A nanobody against guanylate kinase

An aspartate on a helix of Chlorobium luteolum guanylate kinase lies at the heart of this site, its acidic side chain flanked by a largely nonpolar patch. Our binder is a 115-residue nanobody. Every structure and binding outcome here is computed, and none is measured.

The target sequence: MAEEIERVGRLVVFSAPSGTGKSTIARRVLERFPSMRFSVSATTRPMREGEVDGVNYHFLSKEDFESEIRNGGFIEHEFFFGNHYGTLLQKTREAMAQGTDLLLDLDVKGAMNLKKLFPDSSLLVFLAPPSMDVLKERLQSRKSEDEESLKLRLERARLELGFADRFDTVIINDTLEDAVEAVILAISNFLSTKQTT

The starting nanobody: QVQLQESGGGLVQPGGSLRLSCAASGSISNIYLMGWYRQPPGKQREWVATILGGEIIVYADSVKGRFAISRDNAKNTVYLQMNDLKPEDTAVYYCNAVYNGVRSWGQGTQVTVSS

In silico complex, binder last:
């Protein structure tokens, strides 16, 4: 595997409660590490005009997606508004074999499973708000939601924060620039470490 | 970079109490995550409690209601108040912290609940 490639690609996983600013930080990371690629998810959603298979998503039939579920082919998967979404294990392995570093956006359970599969080749980063009060304020200001939906999102966020200690590192997104620099440092340190020691 | 030093372990009778302390040192201004793990005799290390920066607190089910984690941010010190101790709580208790993406562990302190 590594005989023809100087290094095997590594996995950087972000998890964060909704409203923590994860997508902004992810963009900044991809700008700083231009050879890093964002992981392409699989979906049963029909491809829309202008989308390209393997670029926007790996578009699968429902039958093929369900077959992959039965065969253990997903690092994680979920069902959302009538369609399946997931992270394909084989596509992840293929990118790593080619020496490509991947950035993945997974929920806390998916992150735990990825770490079991790739203990030495993965960095789990949990992005956290400074407090539940700040998270509540951010959720209220970004989208108008009814009170019940907001309550459910905050309850989900509290449960997700209970998993933070299982991650390799936890970064507070209070000041965006501080959070970006902390994430970049953690990734730089990880990428400079040999996979076996 | 963060160095952790536990204290407060010892021998106690069932039903008794102990308070563990863990001080973090080094050139640090804010440690977001601090917490406690324990390793019972002959078993794997297990999570006990975590406190996150905004004072979000999470406990393992086995200690909920009996243990209380707290933090003095000015001293970068985390505490574990252990009440109603049982023989099953006998373990080496380890402090941990995460600072600038790096997780650090203390050396551990022995807690023994006599039978």
């Amino acid at each position: 595997m590594a005989e023809e490639i100087e290094r095997v690609g590594r996995l950087v996983v972000f998890s964060a409660p909704s409203g923590t600013g994860k997508s902004t930080i992810a963009r900044r990371v991809l700008e700083r590490f231009p050879s890093m690629r964002f992981s392409v998810s699989a979906t049963t959603r029909p491809m829309r005009e202008g989308e390209v298979d393997g670029v926007n998503y790996h578009f699968l039939s429902k039958e093929d997606f369900e077959s992959e579920i039965r065969n253990g082919g997903f690092i994680e998967h979920e069902f959302f508004f009538g369609n399946h979404y997931g992270t394909l294990l084989q596509k992840t392995r293929e990118a790593m074999a080619q020496g490509t570093d991947l950035l993945l956006d997974l929920d806390v359970k998916g992150a735990m499973n990825l770490k079991k599969l790739f203990p030495d080749s993965s960095l789990l980063v949990f992005l956290a708000p400074p407090s539940m009060d700040v998270l509540k304020e951010r959720l209220q200001s970004r989208k108008s939601e009814d009170e019940e939906s907001l309550k459910l999102r905050l309850e989900r966020a509290r449960l997700e924060l209970g998993f933070a200690d299982r991650f390799d590192t936890v970064i507070i997104n209070d000041t965006l620039e501080d959070a970006v620099e902390a994430v970049i440092l953690a990734i730089s340190n990880f990428l400079s470490t040999k996979q076996t020691t | 970079q963060v160095q952790l030093q536990e204290s407060g372990g010892g021998l106690v009778q069932p039903g008794g109490s102990l308070r563990l302390s863990c001080a973090a040192s080094g050139s640090i201004s804010n440690i977001y995550l601090m917490g406690w793990y324990r390793q019972p005799p002959g078993k794997q290390r297990e999570w006990v409690a975590t406190i996150l920066g905004g004072e979000i607190i999470v406990y393992a089910d086995s200690v909920k209601g009996r243990f209380a984690i707290s933090r003095d941010n000015a001293k970068n010190t985390v505490y574990l108040q252990m009440n109603d101790l049982k023989p099953e709580d006998t373990a080496v208790y380890y402090c941990n912290a995460v600072y600038n993406g790096v997780r650090s562990w203390g050396q551990g302190t022995q807690v023994t609940v006599s039978s």

Numbering runs sequentially along each chain and follows no antibody scheme. The aspartate is the target's D165. At the start, the binder's T50, N96 and R103 hydrogen-bond to it, and R103 also pairs with its charge. The binder's loops CDR1, CDR2 and CDR3 all reach the target. We compare each candidate with the reference, the best design so far, beginning with the starting nanobody.

How would binding shift if the binder took on L to F at position 33? It is predicted to weaken. In CDR1, L33 rests against the target's A164, D165 and V170, whereas the phenylalanine candidate has no reliable placement. A broad, rigid ring may fit poorly in leucine's space.

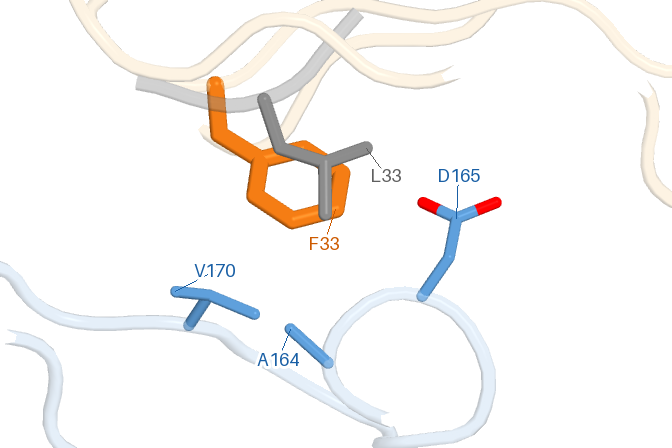
L to F at position 33 beside the target's A164, D165 and V170, with the old side chain gray, the new one orange and target residues blue. These views use one predicted model apiece and draw its polar contacts as dashes; the text goes by what most predictions agree on, which may be fewer bonds.

Is there any binding penalty from Y to L at position 32? Yes, a predicted penalty. This CDR1 tyrosine lies against the target's A128, V170 and I172 and hydrogen-bonds to the backbone of P129. With leucine, the complex becomes uncertain, plausibly because leucine offers neither the ring nor the hydroxyl.

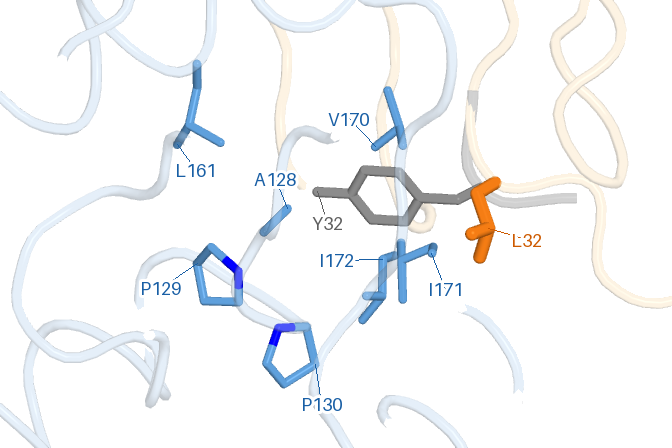
Y to L at position 32 near the target's A128, P129, V170 and I172.

Would G to S at position 54 be a gain or a loss? Neither, in the prediction. Neither residue keeps a steady hold on the target from this CDR2 position. The binder's neighboring E55 picks up packing and a backbone hydrogen bond with the target's M132, without evident benefit, so glycine stays.

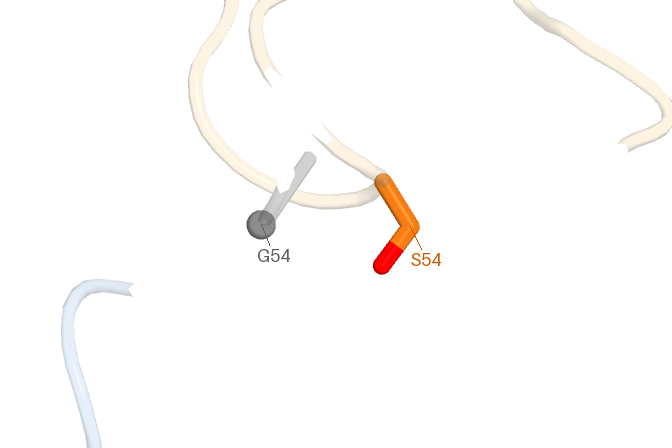
G to S at position 54, with the old binder laid onto the new pose and no target residue close enough to draw.

Does L to W at position 52 make the binder bind better? No, it is expected to bind worse. L52, in CDR2, only grazes the target's L161 and A164. Tryptophan might seem able to extend that contact, but the candidate finds no dependable pose, suggesting too little room for it.

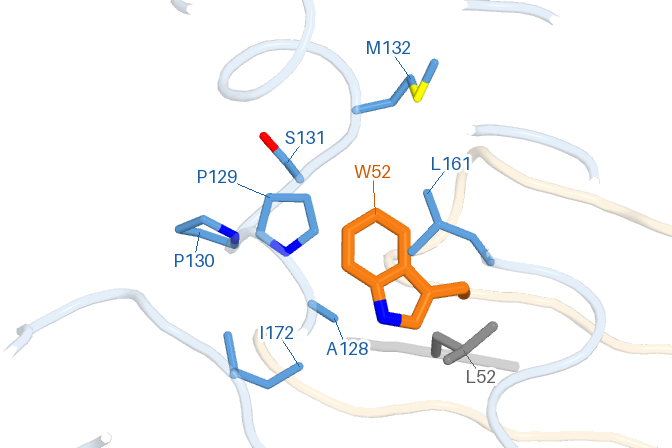
L to W at position 52 near the target's P130, M132 and L161.

How would binding shift with L to K at position 52? It would likely weaken. Leucine's light touch gives way to an uncertain complex. Lysine is long and charged, probably a poor match for the target's nonpolar L161 and A164.

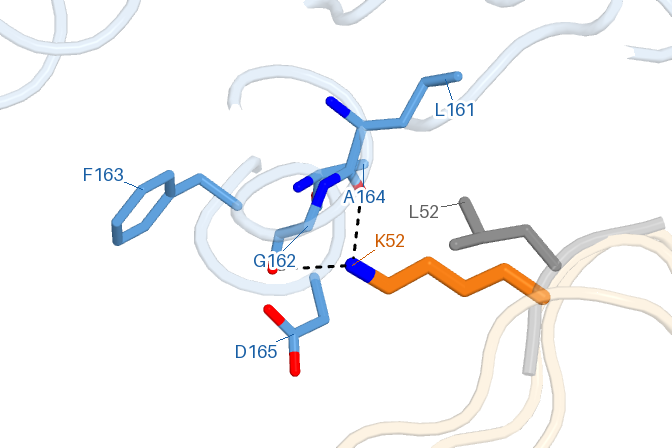
L to K at position 52 beside the target's L161, A164 and D165.

Any penalty from Y to R at position 99? Yes, predicted binding falls. Y99, in CDR3, has no lasting target contact, yet arginine leaves the binder without a convincing placement. The contacts do not explain this result.

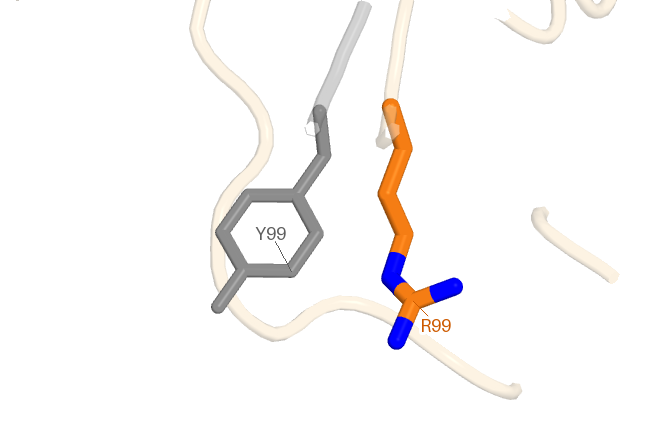
Y to R at position 99, with no target residue close enough to draw.

Would V to A at position 58 be a gain or a loss? A predicted gain. Both side chains sit against the target's G162. Elsewhere, the binder's E55 now meets the target's M132 and its I56 meets R158, while its Y32 loses V170. Glycine leaves the helix backbone exposed, and a smaller partner may let CDR2 settle closer. This candidate becomes the reference.

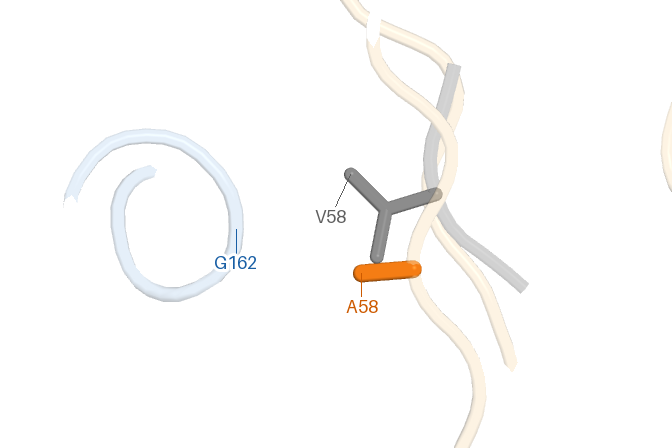
V to A at position 58 against the target's G162.

Does E to M at position 55 improve binding? No, it is predicted to be much worse. In the reference, this CDR2 glutamate touches the target's M132 and hydrogen-bonds to its backbone. The methionine candidate cannot be placed with confidence. Losing the carboxylate, a strong hydrogen-bond acceptor, is a likely cause.

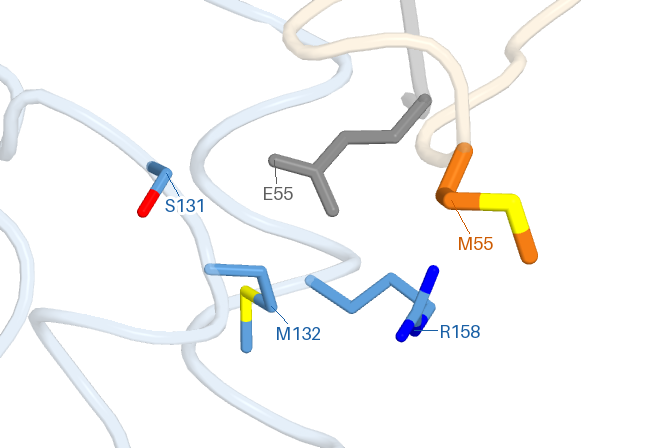
E to M at position 55 near the target's S131, M132 and R158.

How would binding shift with L to V at position 52? It would probably strengthen greatly. Leucine brushes the target's L161 and A164, valine brushes only L161, and the binder's E55 stops packing against M132. Added contact therefore cannot explain the gain. Given tryptophan and lysine, we can infer that a compact nonpolar residue fits best here. The reference now carries V52 and A58.

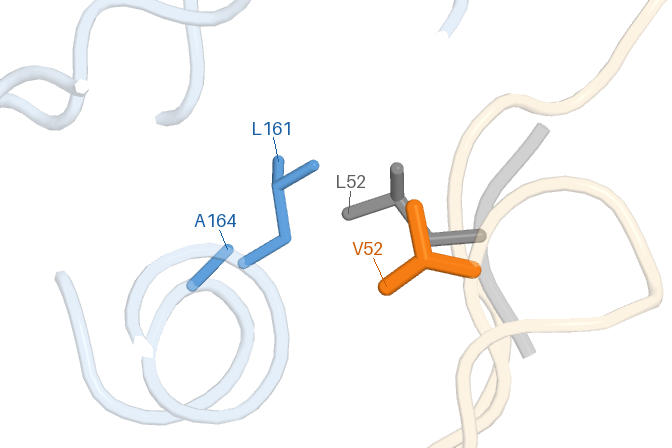
L to V at position 52 beside the target's L161 and A164.

Any penalty from G to S at position 101? None; the prediction is a bonus. In the reference, this CDR3 glycine just skims the target's T169, V170 and I171. Serine nestles against I171 and hydrogen-bonds to the backbone of I172, apparently giving the loop a foothold on the strand. S101 joins the reference.

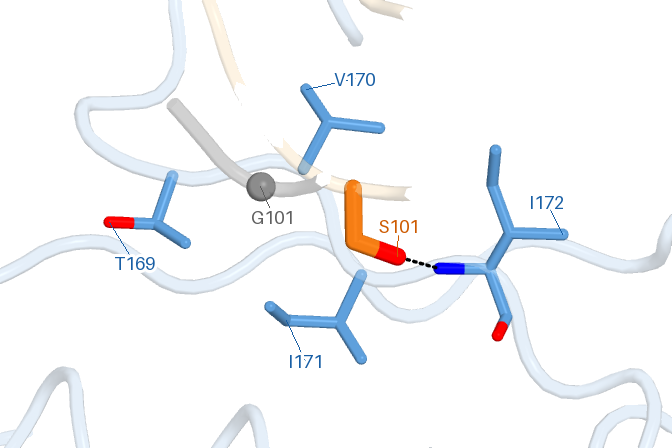
G to S at position 101 along the target's T169, V170, I171 and I172.

Would Y to Q at position 32 be a gain or a loss? A large predicted loss. By now the tyrosine contacts the target's A128, P129, P130, L161 and I172 and still bonds to the P129 backbone. Glutamine yields no trustworthy pose. Taken with leucine, this suggests that neither polarity nor nonpolar bulk alone replaces tyrosine.

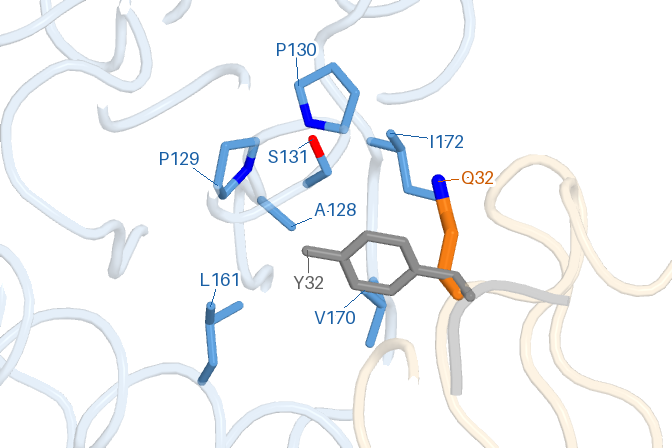
Y to Q at position 32 near the target's P129, P130, L161 and I172, with the variant laid onto the earlier design's pose.

Does G to A at position 35 help the binder hold on? No, computed binding drops sharply. At the end of CDR1, either residue only just reaches the target's D165. The binder's Y37 gains a hydrogen bond to D165, but its N96 loses one, its W47 slips off D165, and its A58 leaves the target's G162. One extra methyl group seems to disturb the arrangement around the aspartate.

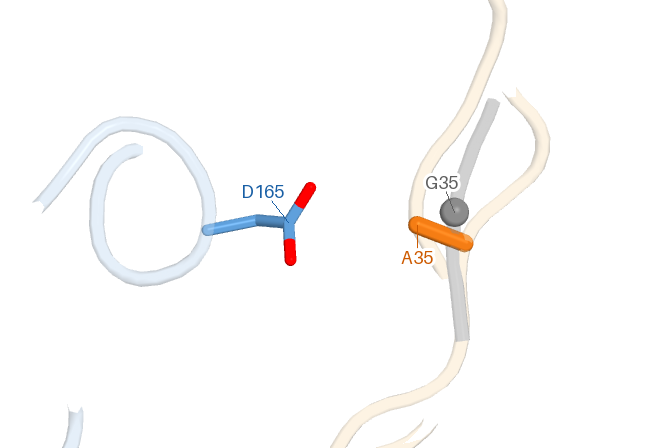
G to A at position 35 beside the target's D165.

How would binding shift with L to A at position 33? It would likely weaken a great deal. The reference leucine presses on the target's A164 and D165. Alanine keeps no steady contact, and the binder's W47 also loses D165. Alanine is presumably too short to fill the space, whereas phenylalanine may be too bulky.

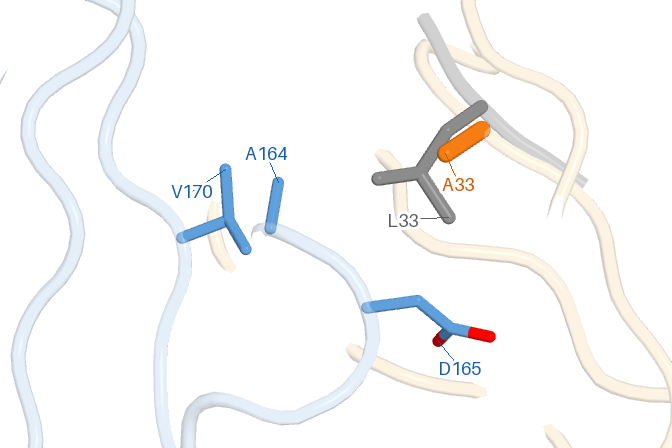
L to A at position 33 near the target's A164, D165 and V170.

Any penalty from A to G at position 58? Yes, a heavy one in the prediction. Alanine's packing against the target's G162 fades to a faint touch. The binder's Y32 loses the target's L161, although its Y37 gains contact with D165. With valine also behind alanine, a single methyl group looks like the best fit.

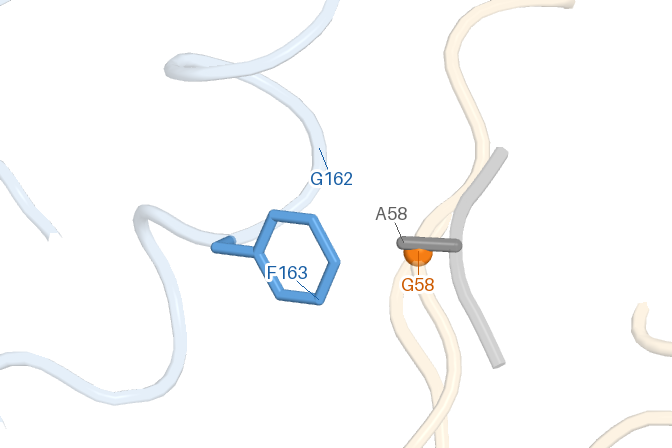
A to G at position 58 near the target's G162 and F163.

Would S to N at position 101 be a gain or a loss? Neither is predicted. Asparagine keeps serine's contact with the target's I171 and its bond to the I172 backbone. It also reaches A182, while the binder's Y32 loses the target's L161. Either polar side chain seems to serve, and the reference keeps serine.

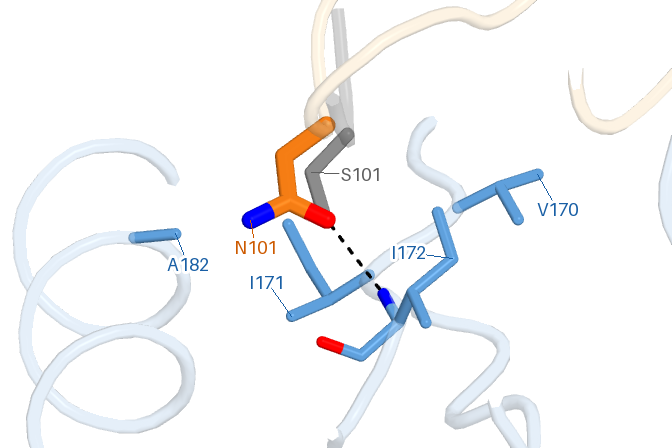
S to N at position 101 near the target's I171, I172 and A182.

Does L to P at position 33 make the binder bind better? No, it is expected to bind far worse. Leucine's contact with the target's A164 and D165 gives way to an unresolved pose. Proline lacks leucine's reach and constrains the backbone, which may also displace the binder's Y32.

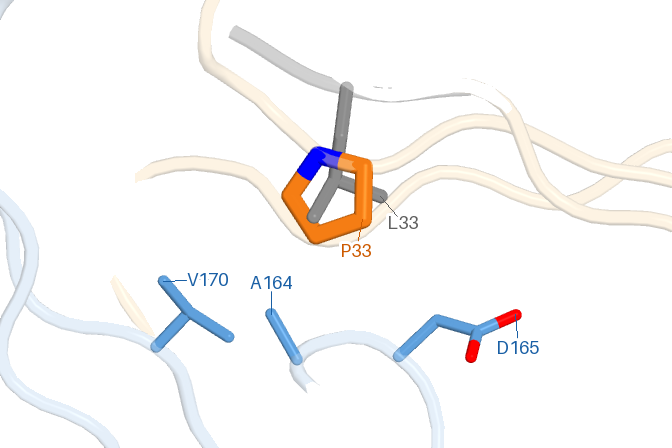
L to P at position 33 near the target's A164, D165 and V170.

The best design carries three mutations: L to V at position 52, V to A at position 58 and G to S at position 101. Its modelled interface is confident, and it is predicted to bind far better than the start.

Its sequence: QVQLQESGGGLVQPGGSLRLSCAASGSISNIYLMGWYRQPPGKQREWVATIVGGEIIAYADSVKGRFAISRDNAKNTVYLQMNDLKPEDTAVYYCNAVYNSVRSWGQGTQVTVSS

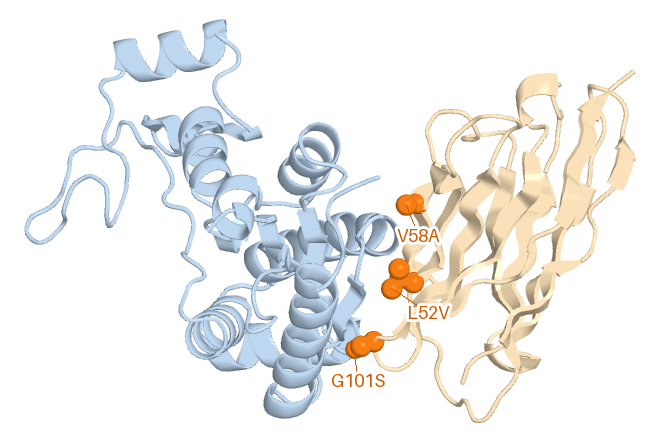
The whole final complex, with the target pale blue, the binder pale orange and side chains that differ from the start as orange spheres.

So what does this target want? The predictions favor surrounding its D165 with hydrogen-bond partners and a positive charge, supplied by the binder's T50, N96 and R103, with Y37 bonding to the aspartate's backbone and W47 lying against D165 and R166. These positions are never mutated here, so their case rests on contacts alone.

Among the binder positions tested, the predictions favor tyrosine at 32 for the nonpolar patch around the target's P129, leucine at 33 against A164 and D165, and glycine at 35. In CDR2 they favor compact valine at 52, alanine at 58 opposite the target's G162, and glutamate at 55, which finally forms a salt bridge with the target's R158. At 101, serine or asparagine can bond to the target's strand backbone.

They disfavor long or bulky residues at the binder's 52, even a methyl group at 35, glycine at 58, methionine at 55, arginine at 99, and every replacement tried at 32 and 33.